The starting design is an antibody Fv directed at an AMIN domain-containing protein from Desulfonema ishimotonii.

Target sequence: MRLLFLILIALPAKAQDTATETAGPAPRYHLEMVAVKKVSGNEEKIYFMFDGPRPPRTFFTETGPLRVVSVFSDTRPGRDVAMLDEADGRLVQTVRVGRHDEDGPDVWVVLDLVPGLEYELEHIFMEGKIYLLIVKKR

Starting design: VH: QVQLKESGPGLVAPSQSLSITCTVSGFTFTVPSLNWVRQPPEKGLEWLGMILDGVPTLYNSALKSRLSITKDNSKSQVFLKMNSLQTDDTARYYCAMTEYLTLSEYWGQGTLVTVSA VL: NIMMTQSPSSLAVSAGEKVTMSCKSSQSLFSEFYQKNMLAWYQQKPGQSPKLLIYWASTRASGVPDRFTGSGSGTDFTLTINSVQTEDLAVYYCHQHFYLRTFGGGTKLEIK

Predicted starting complex, target first:
Amino acid sequence: MRLLFLILIALPAKAQDTATETAGPAPRYHLEMVAVKKVSGNEEKIYFMFDGPRPPRTFFTETGPLRVVSVFSDTRPGRDVAMLDEADGRLVQTVRVGRHDEDGPDVWVVLDLVPGLEYELEHIFMEGKIYLLIVKKR
Amino acid sequence: QVQLKESGPGLVAPSQSLSITCTVSGFTFTVPSLNWVRQPPEKGLEWLGMILDGVPTLYNSALKSRLSITKDNSKSQVFLKMNSLQTDDTARYYCAMTEYLTLSEYWGQGTLVTVSA
Amino acid sequence: NIMMTQSPSSLAVSAGEKVTMSCKSSQSLFSEFYQKNMLAWYQQKPGQSPKLLIYWASTRASGVPDRFTGSGSGTDFTLTINSVQTEDLAVYYCHQHFYLRTFGGGTKLEIK
């Protein structure tokens, strides 16, 4: 199921079409870094560095598996950003980075959370280029 | 009662390297950054760079090629190294800490570094 | 880098007078994330380290007398001292942390 789910997620009509095969206009900005830091069994931190003027929009998905999505407008992944990070954390299982062109050349960063738990988010924007997302277990 | 104290060499010859240590005590911060700032005699403040856990160190772009900021959390110390010193690098060097959740700031007293033949 | 320009470079006033000094940035300092201008004012008295006076353009730091008022938005900012005291002798720096950090050149305040 996990391999089949990854194949299906890699092929969802919207996410796969925009994340892997898009040749749209060149975005102005770069997502330079995504890093996960494990703090405790109840808290994990995700650091993002980018050169765009606005922090991402971050939200929980409303349907399907529980995920957190951060959307970076007019942005492409930098060369050092992994498209898949199997973080294997107590809260964040994987981090996925994909392109989405439906509303413009965006990059989405998707956190796949450990199921069966309830989560809260905090976020801080620092120095105009560091976005810190704190994932907390309730 | 957060305290920051810089310790440096005082006098350095041109073309040599500068090393300064900032020792931090009395703090419990959630999201702190430590910044280095210098001030030449009778001149203004110049930000050099900052270190924050979880991200690569950030530097003043004009000085980046000569700077290195590192830390040792076990000693509560942050280090500034600057290579290829010239006489116009003569300045008082400060360390300063910002707590992003409370926006509190703390400054050391600074240490004077003179670059002279 | 964001450039910060302060004016005047120096001024002298008598105690009790009102003082106004200007800070301009090369680009807007307004953060949509915080809904604030990422502009601070620092006071540096002779022989001392800089001390934060104002943050977010207009919010006084703890313990700062209410004679110090910050105003402005976007690219244009002002520090006002409504009734200057002798202990206000200092250099005043504006400082942006919208993108990295940049100090202005300073305004030196002298008391006649």
């Amino acid at each position: 199921m996990r391999l089949l789910f990854l194949i299906l997620i890699a092929l969802p009509a919207k996410a796969q079409d925009t994340a892997t095969e898009t040749a749209g206009p060149a975005p102005r900005y770069h997502l330079e870094m995504v890093a996960v830091k494990k703090v405790s069994g109840n808290e994990e931190k995700i650091y993002f560095m980018f050169d765009g003027p606005r922090p991402p929009r971050t939200f929980f998905t409303e349907t399907g598996p529980l995920r957190v999505v951060s959307v970076f407008s007019d942005t492409r992944p930098g060369r050092d950003v992994a498209m898949l990070d199997e973080a294997d954390g107590r809260l964040v299982q994987t981090v996925r980075v994909g392109r989405h062109d439906e509303d413009g050349p965006d990059v989405w960063v998707v956190l796949d959370l450990v199921p069966g738990l309830e989560y809260e988010l905090e976020h801080i924007f620092m120095e105009g280029k560091i976005y810190l997302l704190i994932v907390k277990k309730r | 009662q957060v305290q920051l104290k810089e310790s440096g060499p005082g006098l350095v010859a041109p073309s040599q390297s500068l090393s300064i240590t900032c020792t931090v005590s009395g703090f419990t911060f959630t999201v702190p950054s430590l910044n280095w700032v210098r001030q030449p005699p009778e001149k203004g403040l110049e930000w050099l760079g900052m270190i924050l856990d979880g991200v690569p160190t950030l530097y003043n772009s004009a000085l980046k090629s000569r700077l290195s900021i590192t830390k040792d959390n076990s000693k509560s110390q942050v280090f500034l190294k600057m290579n290829s010193l010239q006489t116009d690098d003569t300045a008082r060097y400060y360390c300063a800490m910002t707590e992003y959740l409370t926006l509190s700031e703390y400054w050391g007293q600074g240490t004077l570094v003179t670059v002279s033949a | 880098n964001i450039m910060m320009t302060q004016s005047p470079s120096s001024l002298a006033v008598s105690a009790g007078e009102k003082v106004t000094m200007s800070c301009k940035s090369s680009q807007s300092l307004f953060s949509e994330f915080y809904q604030k201008n990422m502009l601070a004012w620092y006071q540096q008295k002779p022989g001392q380290s800089p001390k934060l006076l104002i943050y977010w353009a207009s919010t006084r730091a703890s313990g700062v007398p209410d004679r110090f008022t910050g105003s402005g938005s976007g690219t244009d900012f002002t520090l006002t001292i409504n009734s200057v005291q002798t202990e206000d002798l200092a250099v005043y720096y504006c400082h942006q942390h919208f993108y990295l950090r940049t100090f202005g050149g300073g305004t030196k305040l002298e008391i006649k």

All structures and outcomes here are computed predictions, and nothing has been measured in the laboratory. Numbering runs sequentially along each chain. Binder residues are labelled heavy or light, and all others belong to the target.

The Fv sits around the target's turn at E127 and G128 and the strands on either side. Heavy M50, heavy Y100, light R101 and the backbone of light L100 converge on E127. On one flank, light F33 and light Y34 lie against target F125. On the other, heavy V31, heavy L52, heavy V55 and heavy P56 cover a largely hydrophobic surface that includes M33, Y47, M49 and M126.

Trial 1 makes the edit light F98->I in CDR-L3, where the phenylalanine's backbone hydrogen bonds to that of target G128. Predicted binding is improved, and the variant becomes the current lead. Isoleucine keeps the same backbone bond, so the contacts do not explain the gain.

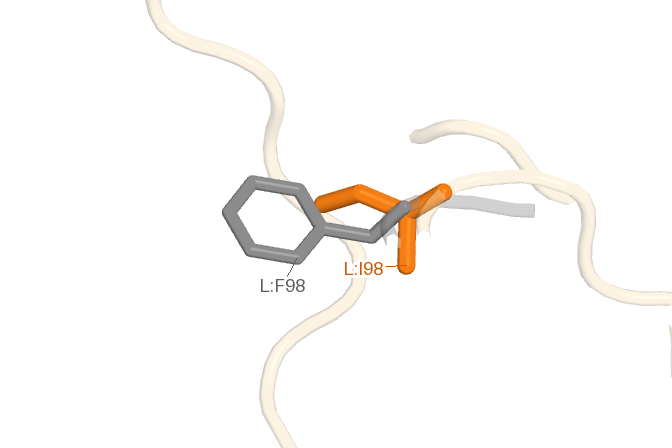
Light F98->I, with the old side chain gray and the new one orange; target residues, blue in close-ups, are too distant to appear here. Only one of the repeated predictions is pictured each time, with dashes for its possible hydrogen bonds; the text follows the consensus of the predictions, so the two can differ.

Trial 2 combines heavy M50->H + light E32->Q. The methionine rests against target E127, while the glutamate only grazes target R54. The result is a large predicted loss, and the Fv can no longer be placed reliably on the target. A rigid, polar histidine may fit poorly in the crowded space around E127, although the lost charge near R54 could also matter.

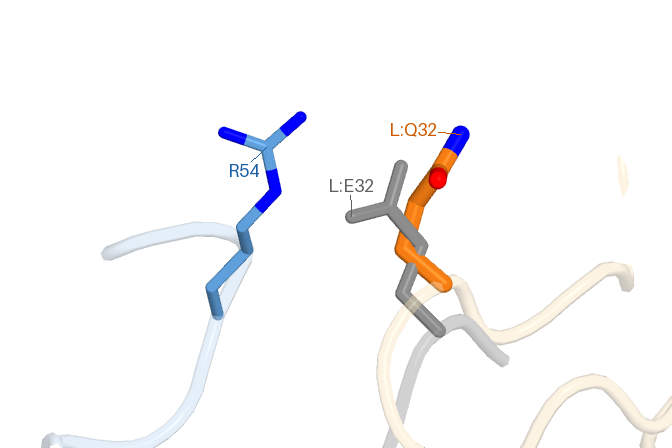
Light E32->Q near target R54, with the variant laid onto the earlier design's pose.

Trial 3 tests light Y99->W, replacing a tyrosine that lies against target G128 and K129. Predicted binding is reduced. Tryptophan touches the same residues, so its larger ring finds no new partner, and the contacts offer no clear cause for the loss.

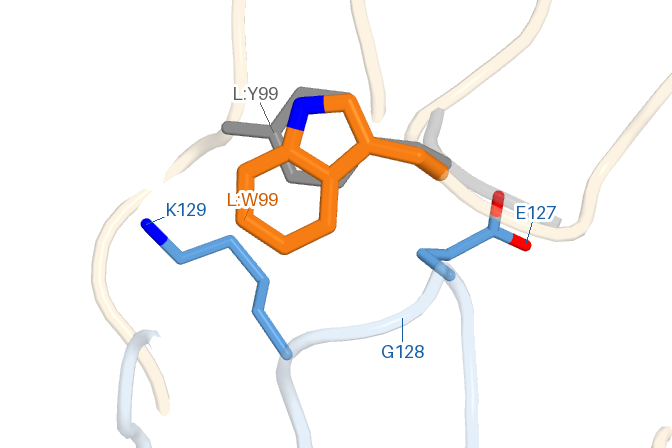
Light Y99->W beside target E127, G128 and K129.

Trial 4 pairs heavy G54->A + light L100->R. The glycine, in CDR-H2, skims target M33, A35 and Y47, and the leucine shares a backbone hydrogen bond with E127. The pair gives a predicted loss. Alanine settles against Y47 and heavy D53 gains a salt bridge to target K45, but the backbone bond to E127 disappears and the arginine lies near target K129. Repulsion between these positive charges may outweigh the added contacts.

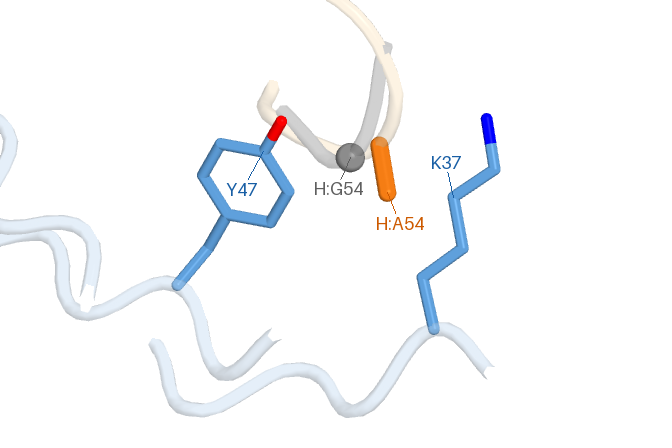
Heavy G54->A with target K37 and Y47.

Trial 5 changes neighbors in CDR-L3, light Y99->D + light L100->G, which respectively touch target G128 and K129 and bond to the E127 backbone. Predicted binding is reduced. Aspartate forms a salt bridge with K129, while glycine hardly reaches E127. Glycine can make backbone hydrogen bonds, but its flexibility may loosen this loop; removing the tyrosine ring may contribute too.

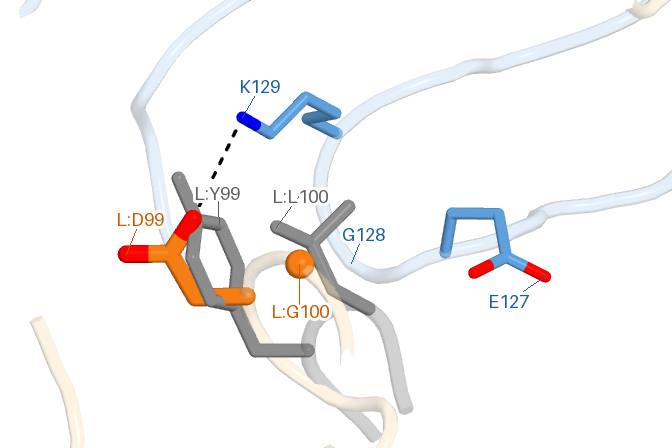
Light Y99->D + light L100->G at target E127, G128 and K129.

Trial 6 makes the single edit heavy Y100->L in CDR-H3. The tyrosine leans on target M126 and hydrogen bonds to E127. Predicted binding is greatly reduced. Leucine still touches M126 but has no hydroxyl to offer E127, and heavy V31 loses its own contact with M126. Hydrophobic contact alone appears insufficient at this position.

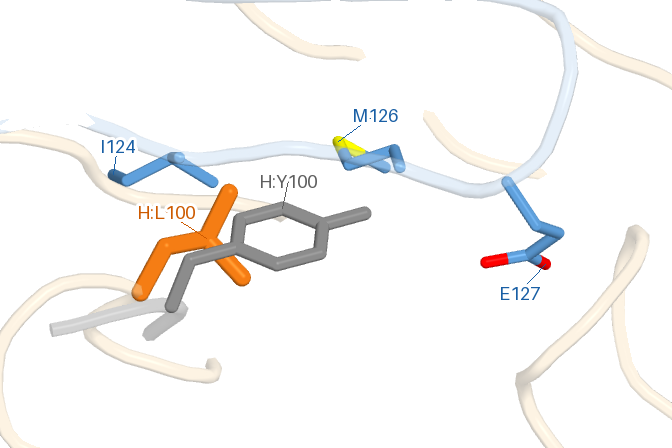
Heavy Y100->L with target I124, M126 and E127.

Trial 7 applies heavy M50->N + light R101->K. Both original residues meet target E127, the methionine by packing and the arginine through a salt bridge. A large predicted loss follows, with no dependable model of the complex. Lysine preserves the charge but lacks arginine's broad hydrogen-bonding group, and asparagine is shorter and more polar than methionine. Either edit could disturb the fit around E127.

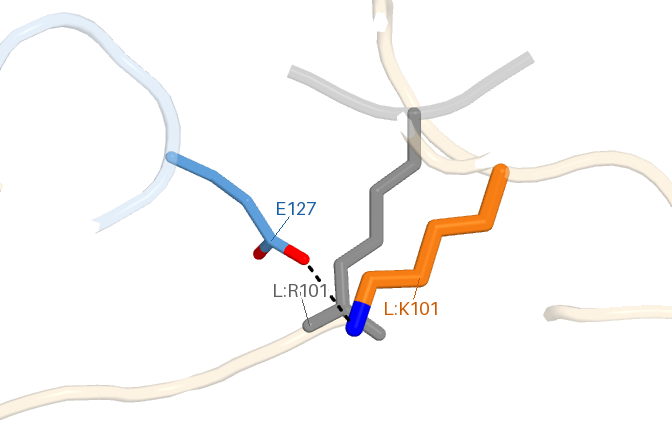
Light R101->K beside target E127.

Trial 8 introduces light F33->Q + light Y99->R. The phenylalanine, in CDR-L1, nestles among target P55, H123, I124 and F125, and the tyrosine covers G128 and K129. Predicted binding is sharply reduced, and the bound arrangement becomes uncertain. Glutamine probably replaces the ring's nonpolar packing poorly, while arginine may be repelled by K129, but the effects cannot be separated.

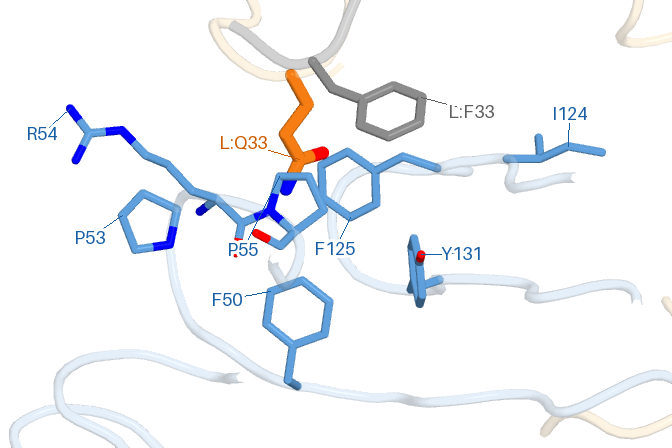
Light F33->Q near target P55, I124, F125 and Y131, with the variant laid onto the earlier design's pose.

Trial 9 removes a hydroxyl group with light Y34->F. The tyrosine both touches target F125 and hydrogen bonds to its backbone. The predicted loss is large, and no trustworthy placement of the Fv emerges. Since phenylalanine retains the ring, the missing hydrogen bond is the likely cause. An edit that looks conservative can remove the very atom an interface uses.

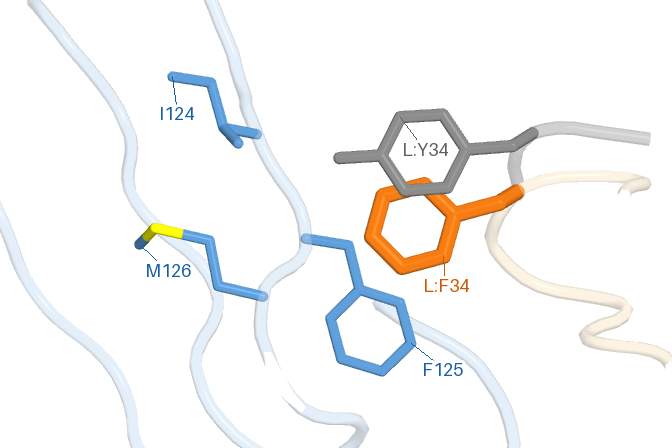
Light Y34->F near target I124, F125 and M126, with the variant laid onto the earlier design's pose.

Trial 10 joins heavy G54->F + heavy Y100->K. The glycine lies at the margin of target M33, A35 and Y47, and the tyrosine engages M126 and E127. Predicted binding is reduced. Phenylalanine reaches target K37 and Y47, and lysine touches M126 while forming a salt bridge with E127. However, heavy V31 leaves M126 and heavy D53 loses its backbone bond to Y47. A flexible lysine may be an incomplete substitute for tyrosine, or the new ring may strain CDR-H2.

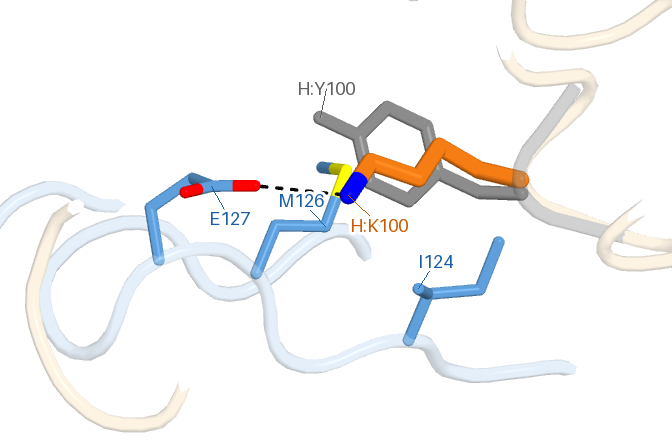
Heavy Y100->K with target I124, M126 and E127.

Trial 11 makes heavy T57->P + light I98->F, the latter reversing the first edit. The threonine has no lasting target contact, and the isoleucine bonds to G128 through its backbone. Predicted binding is improved, and this becomes the current lead. Proline also stays clear of the target, and the G128 bond persists, while heavy D53 loses its backbone bond to Y47 and heavy P56 leaves M49. This design differs from the start only by heavy T57->P, so the proline accounts for its advantage over the start. The contacts do not show why, though proline may stiffen CDR-H2 in a useful shape.

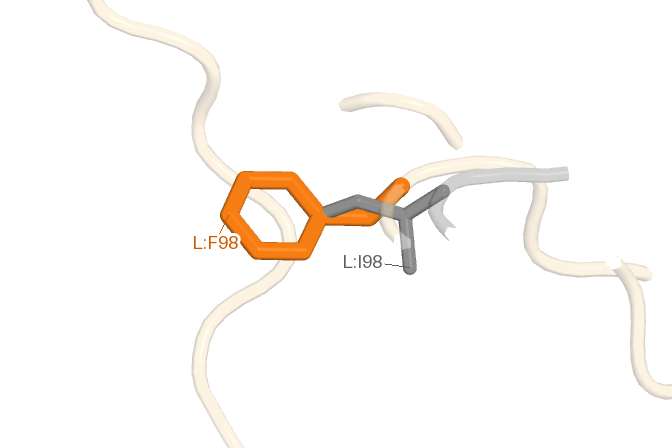
Light I98->F, with no target residue near enough to be drawn.

Trial 12 adds positive charge to CDR-H3 with heavy T98->R + heavy L101->R. The threonine makes no consistent target contact, and the leucine touches I124. Predicted binding is essentially unchanged, so neither edit is carried forward. Heavy R101 forms salt bridges with target E43 and E122 but also approaches target K136, and heavy R98 finds no partner. The attraction may be offset by that nearby positive charge and the loss of leucine's packing.

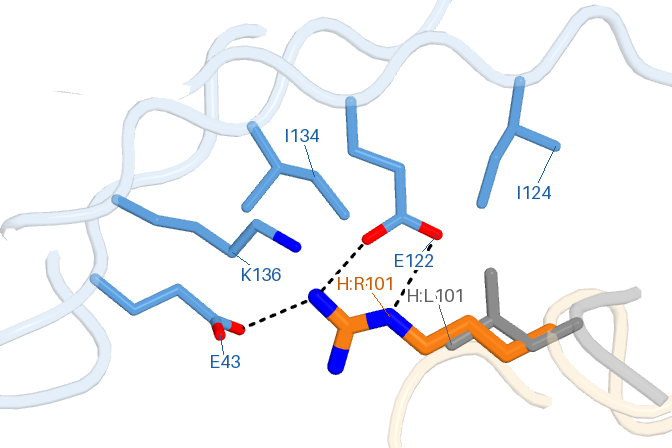
Heavy L101->R among target E43, E122, I124, I134 and K136.

Trial 13 tries heavy T98->R + light Y99->D, replacing the same threonine along with the tyrosine over target G128 and K129. Predicted binding is about unchanged, and the current lead stays. Aspartate pairs with K129, while the arginine again has no steady contact. The salt bridge may roughly repay the lost ring contact, which hints that light L100->G was the costlier edit in trial 5, although the backgrounds differ.

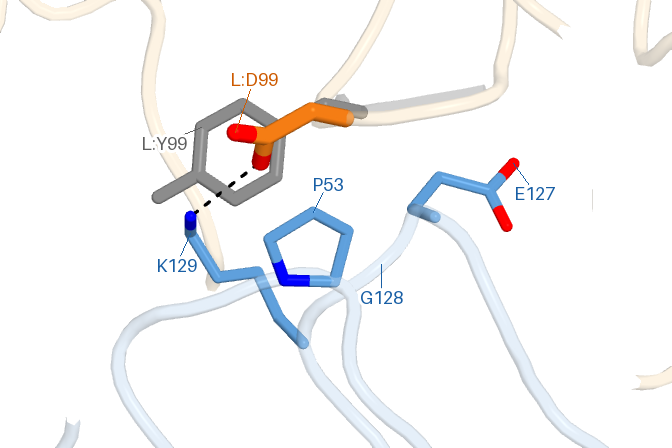
Light Y99->D with target P53, E127, G128 and K129.

Trial 14 replaces adjacent rings with light F33->K + light Y34->I. The phenylalanine contacts target P55, H123, I124, F125 and Y131, and the tyrosine holds F125 by packing and a hydrogen bond. The outcome is a large predicted loss. Lysine lies along target F50, R54 and F125 and bonds to the backbones of G52 and G128. Isoleucine touches F125 without hydrogen bonding, and light L100 loses its backbone bond to E127. The new contacts apparently cannot replace the original aromatic grip.

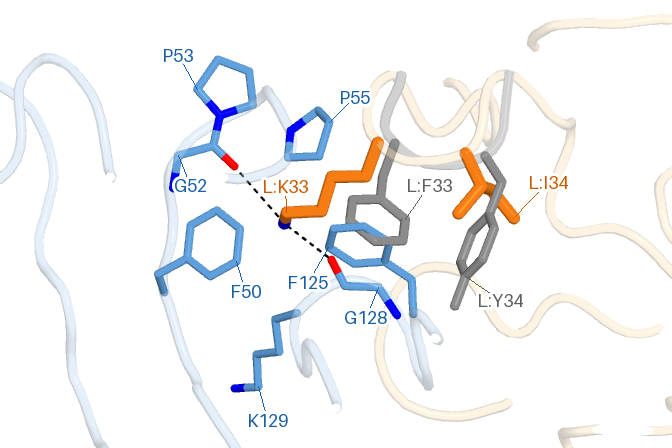
Light F33->K + light Y34->I near target F50, G52, P55, F125 and G128, with the old binder laid onto the new pose.

Trial 15 uses light F33->L + light F98->L. The former ring occupies the patch between target P55, H123 to F125, and Y131, while the latter residue bonds to G128 through its backbone. Predicted binding is reduced. The G128 bond survives, but light L33 reaches only P55 and F125. Incomplete filling of the patch is a plausible cause, though neither edit is tested alone.

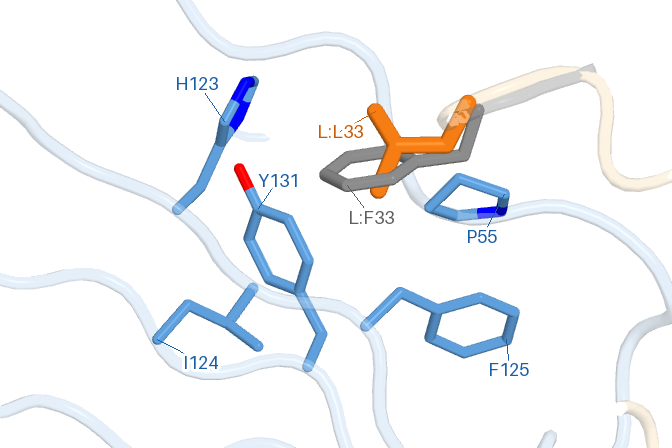
Light F33->L with target P55, H123, I124, F125 and Y131.

Trial 16 combines heavy G54->I + heavy L101->R. The glycine only brushes target M33, A35, K37 and Y47, and the leucine rests on I124. There is a predicted gain, and both edits enter the current lead. Isoleucine fits against A35, K37 and Y47, neighboring heavy D53 touches and hydrogen bonds to Y47, and arginine bridges to E43 and E122. Light E32 gives up a salt bridge to R54. Because the arginine was part of a neutral pair in trial 12, filling the space beside Y47 may be the main benefit, but the credit belongs to the edits jointly.

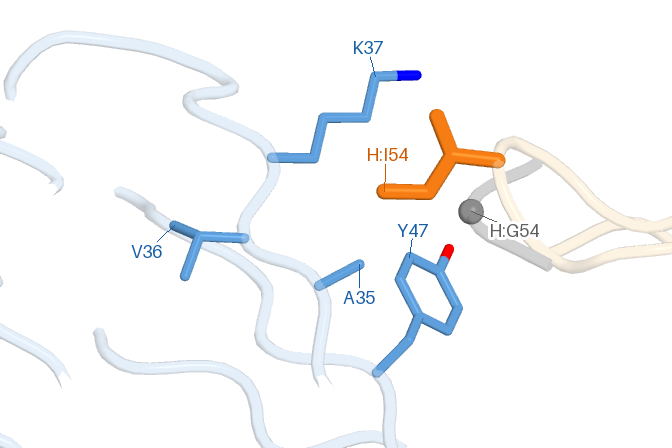
Heavy G54->I with target A35, V36, K37 and Y47.

Trial 17 makes heavy I54->G + light Y99->D, removing the side chain that meets target A35, K37 and Y47 and the ring over G128 and K129. Predicted binding is reduced, and the current lead is retained. Aspartate again pairs with K129, but glycine makes only faint contact and heavy D53 lets go of Y47. Since the aspartate was tolerated in trial 13, the lost isoleucine packing is the likelier explanation.

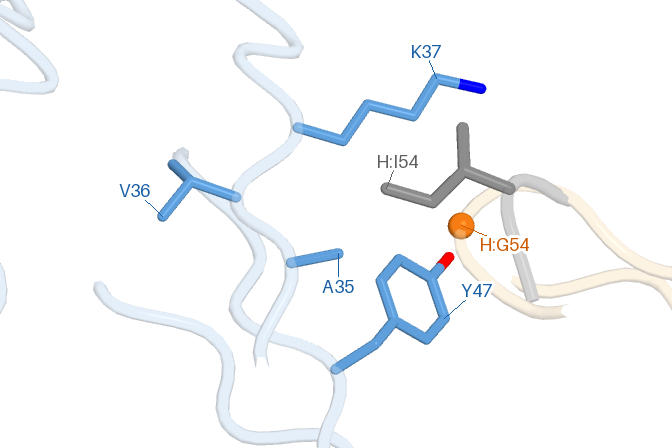
Heavy I54->G with target A35, V36, K37 and Y47.

The best design overall comes from trial 16 and carries heavy G54->I + heavy T57->P + heavy L101->R, with the original light chain. Its interface is modelled with confidence, and its predicted binding is greatly improved over the start.

Final design: VH: QVQLKESGPGLVAPSQSLSITCTVSGFTFTVPSLNWVRQPPEKGLEWLGMILDIVPPLYNSALKSRLSITKDNSKSQVFLKMNSLQTDDTARYYCAMTEYRTLSEYWGQGTLVTVSA VL: NIMMTQSPSSLAVSAGEKVTMSCKSSQSLFSEFYQKNMLAWYQQKPGQSPKLLIYWASTRASGVPDRFTGSGSGTDFTLTINSVQTEDLAVYYCHQHFYLRTFGGGTKLEIK

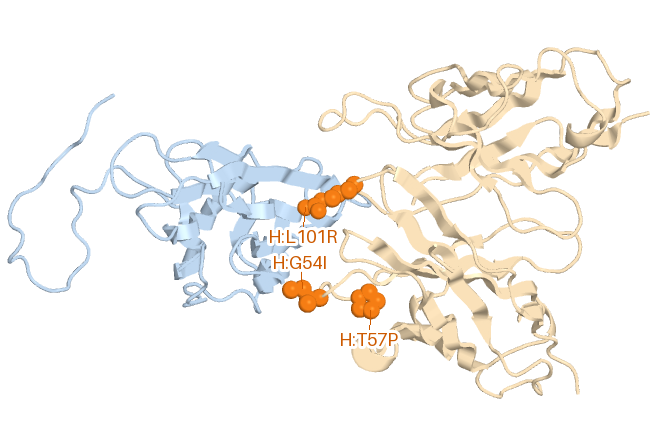
The whole final complex, with the target pale blue, the binder pale orange and the side chains that differ from the start as orange spheres.

For this target, the predictions favor a binder that surrounds E127 with complementary groups: a hydrogen-bonding tyrosine at heavy 100, methionine at heavy 50, arginine at light 101 and the backbone of light L100. Beside target F125, they favor a full aromatic ring at light 33 and a tyrosine at light 34. Single edits support keeping both of these tyrosines, whereas the other preferences rest on paired edits.

Around that core, the predictions favor proline at heavy 57 and a branched hydrophobic side chain at heavy 54, facing A35, K37 and Y47, together with arginine at heavy 101, facing E43 and E122. They disfavor removing the hydrogen bonds to E127 or the F125 backbone, replacing light F33 with a smaller or polar residue, and enlarging light Y99 to tryptophan. Glycine at light 100 and added positive charge near target K129 also appear only in designs with reduced predicted binding.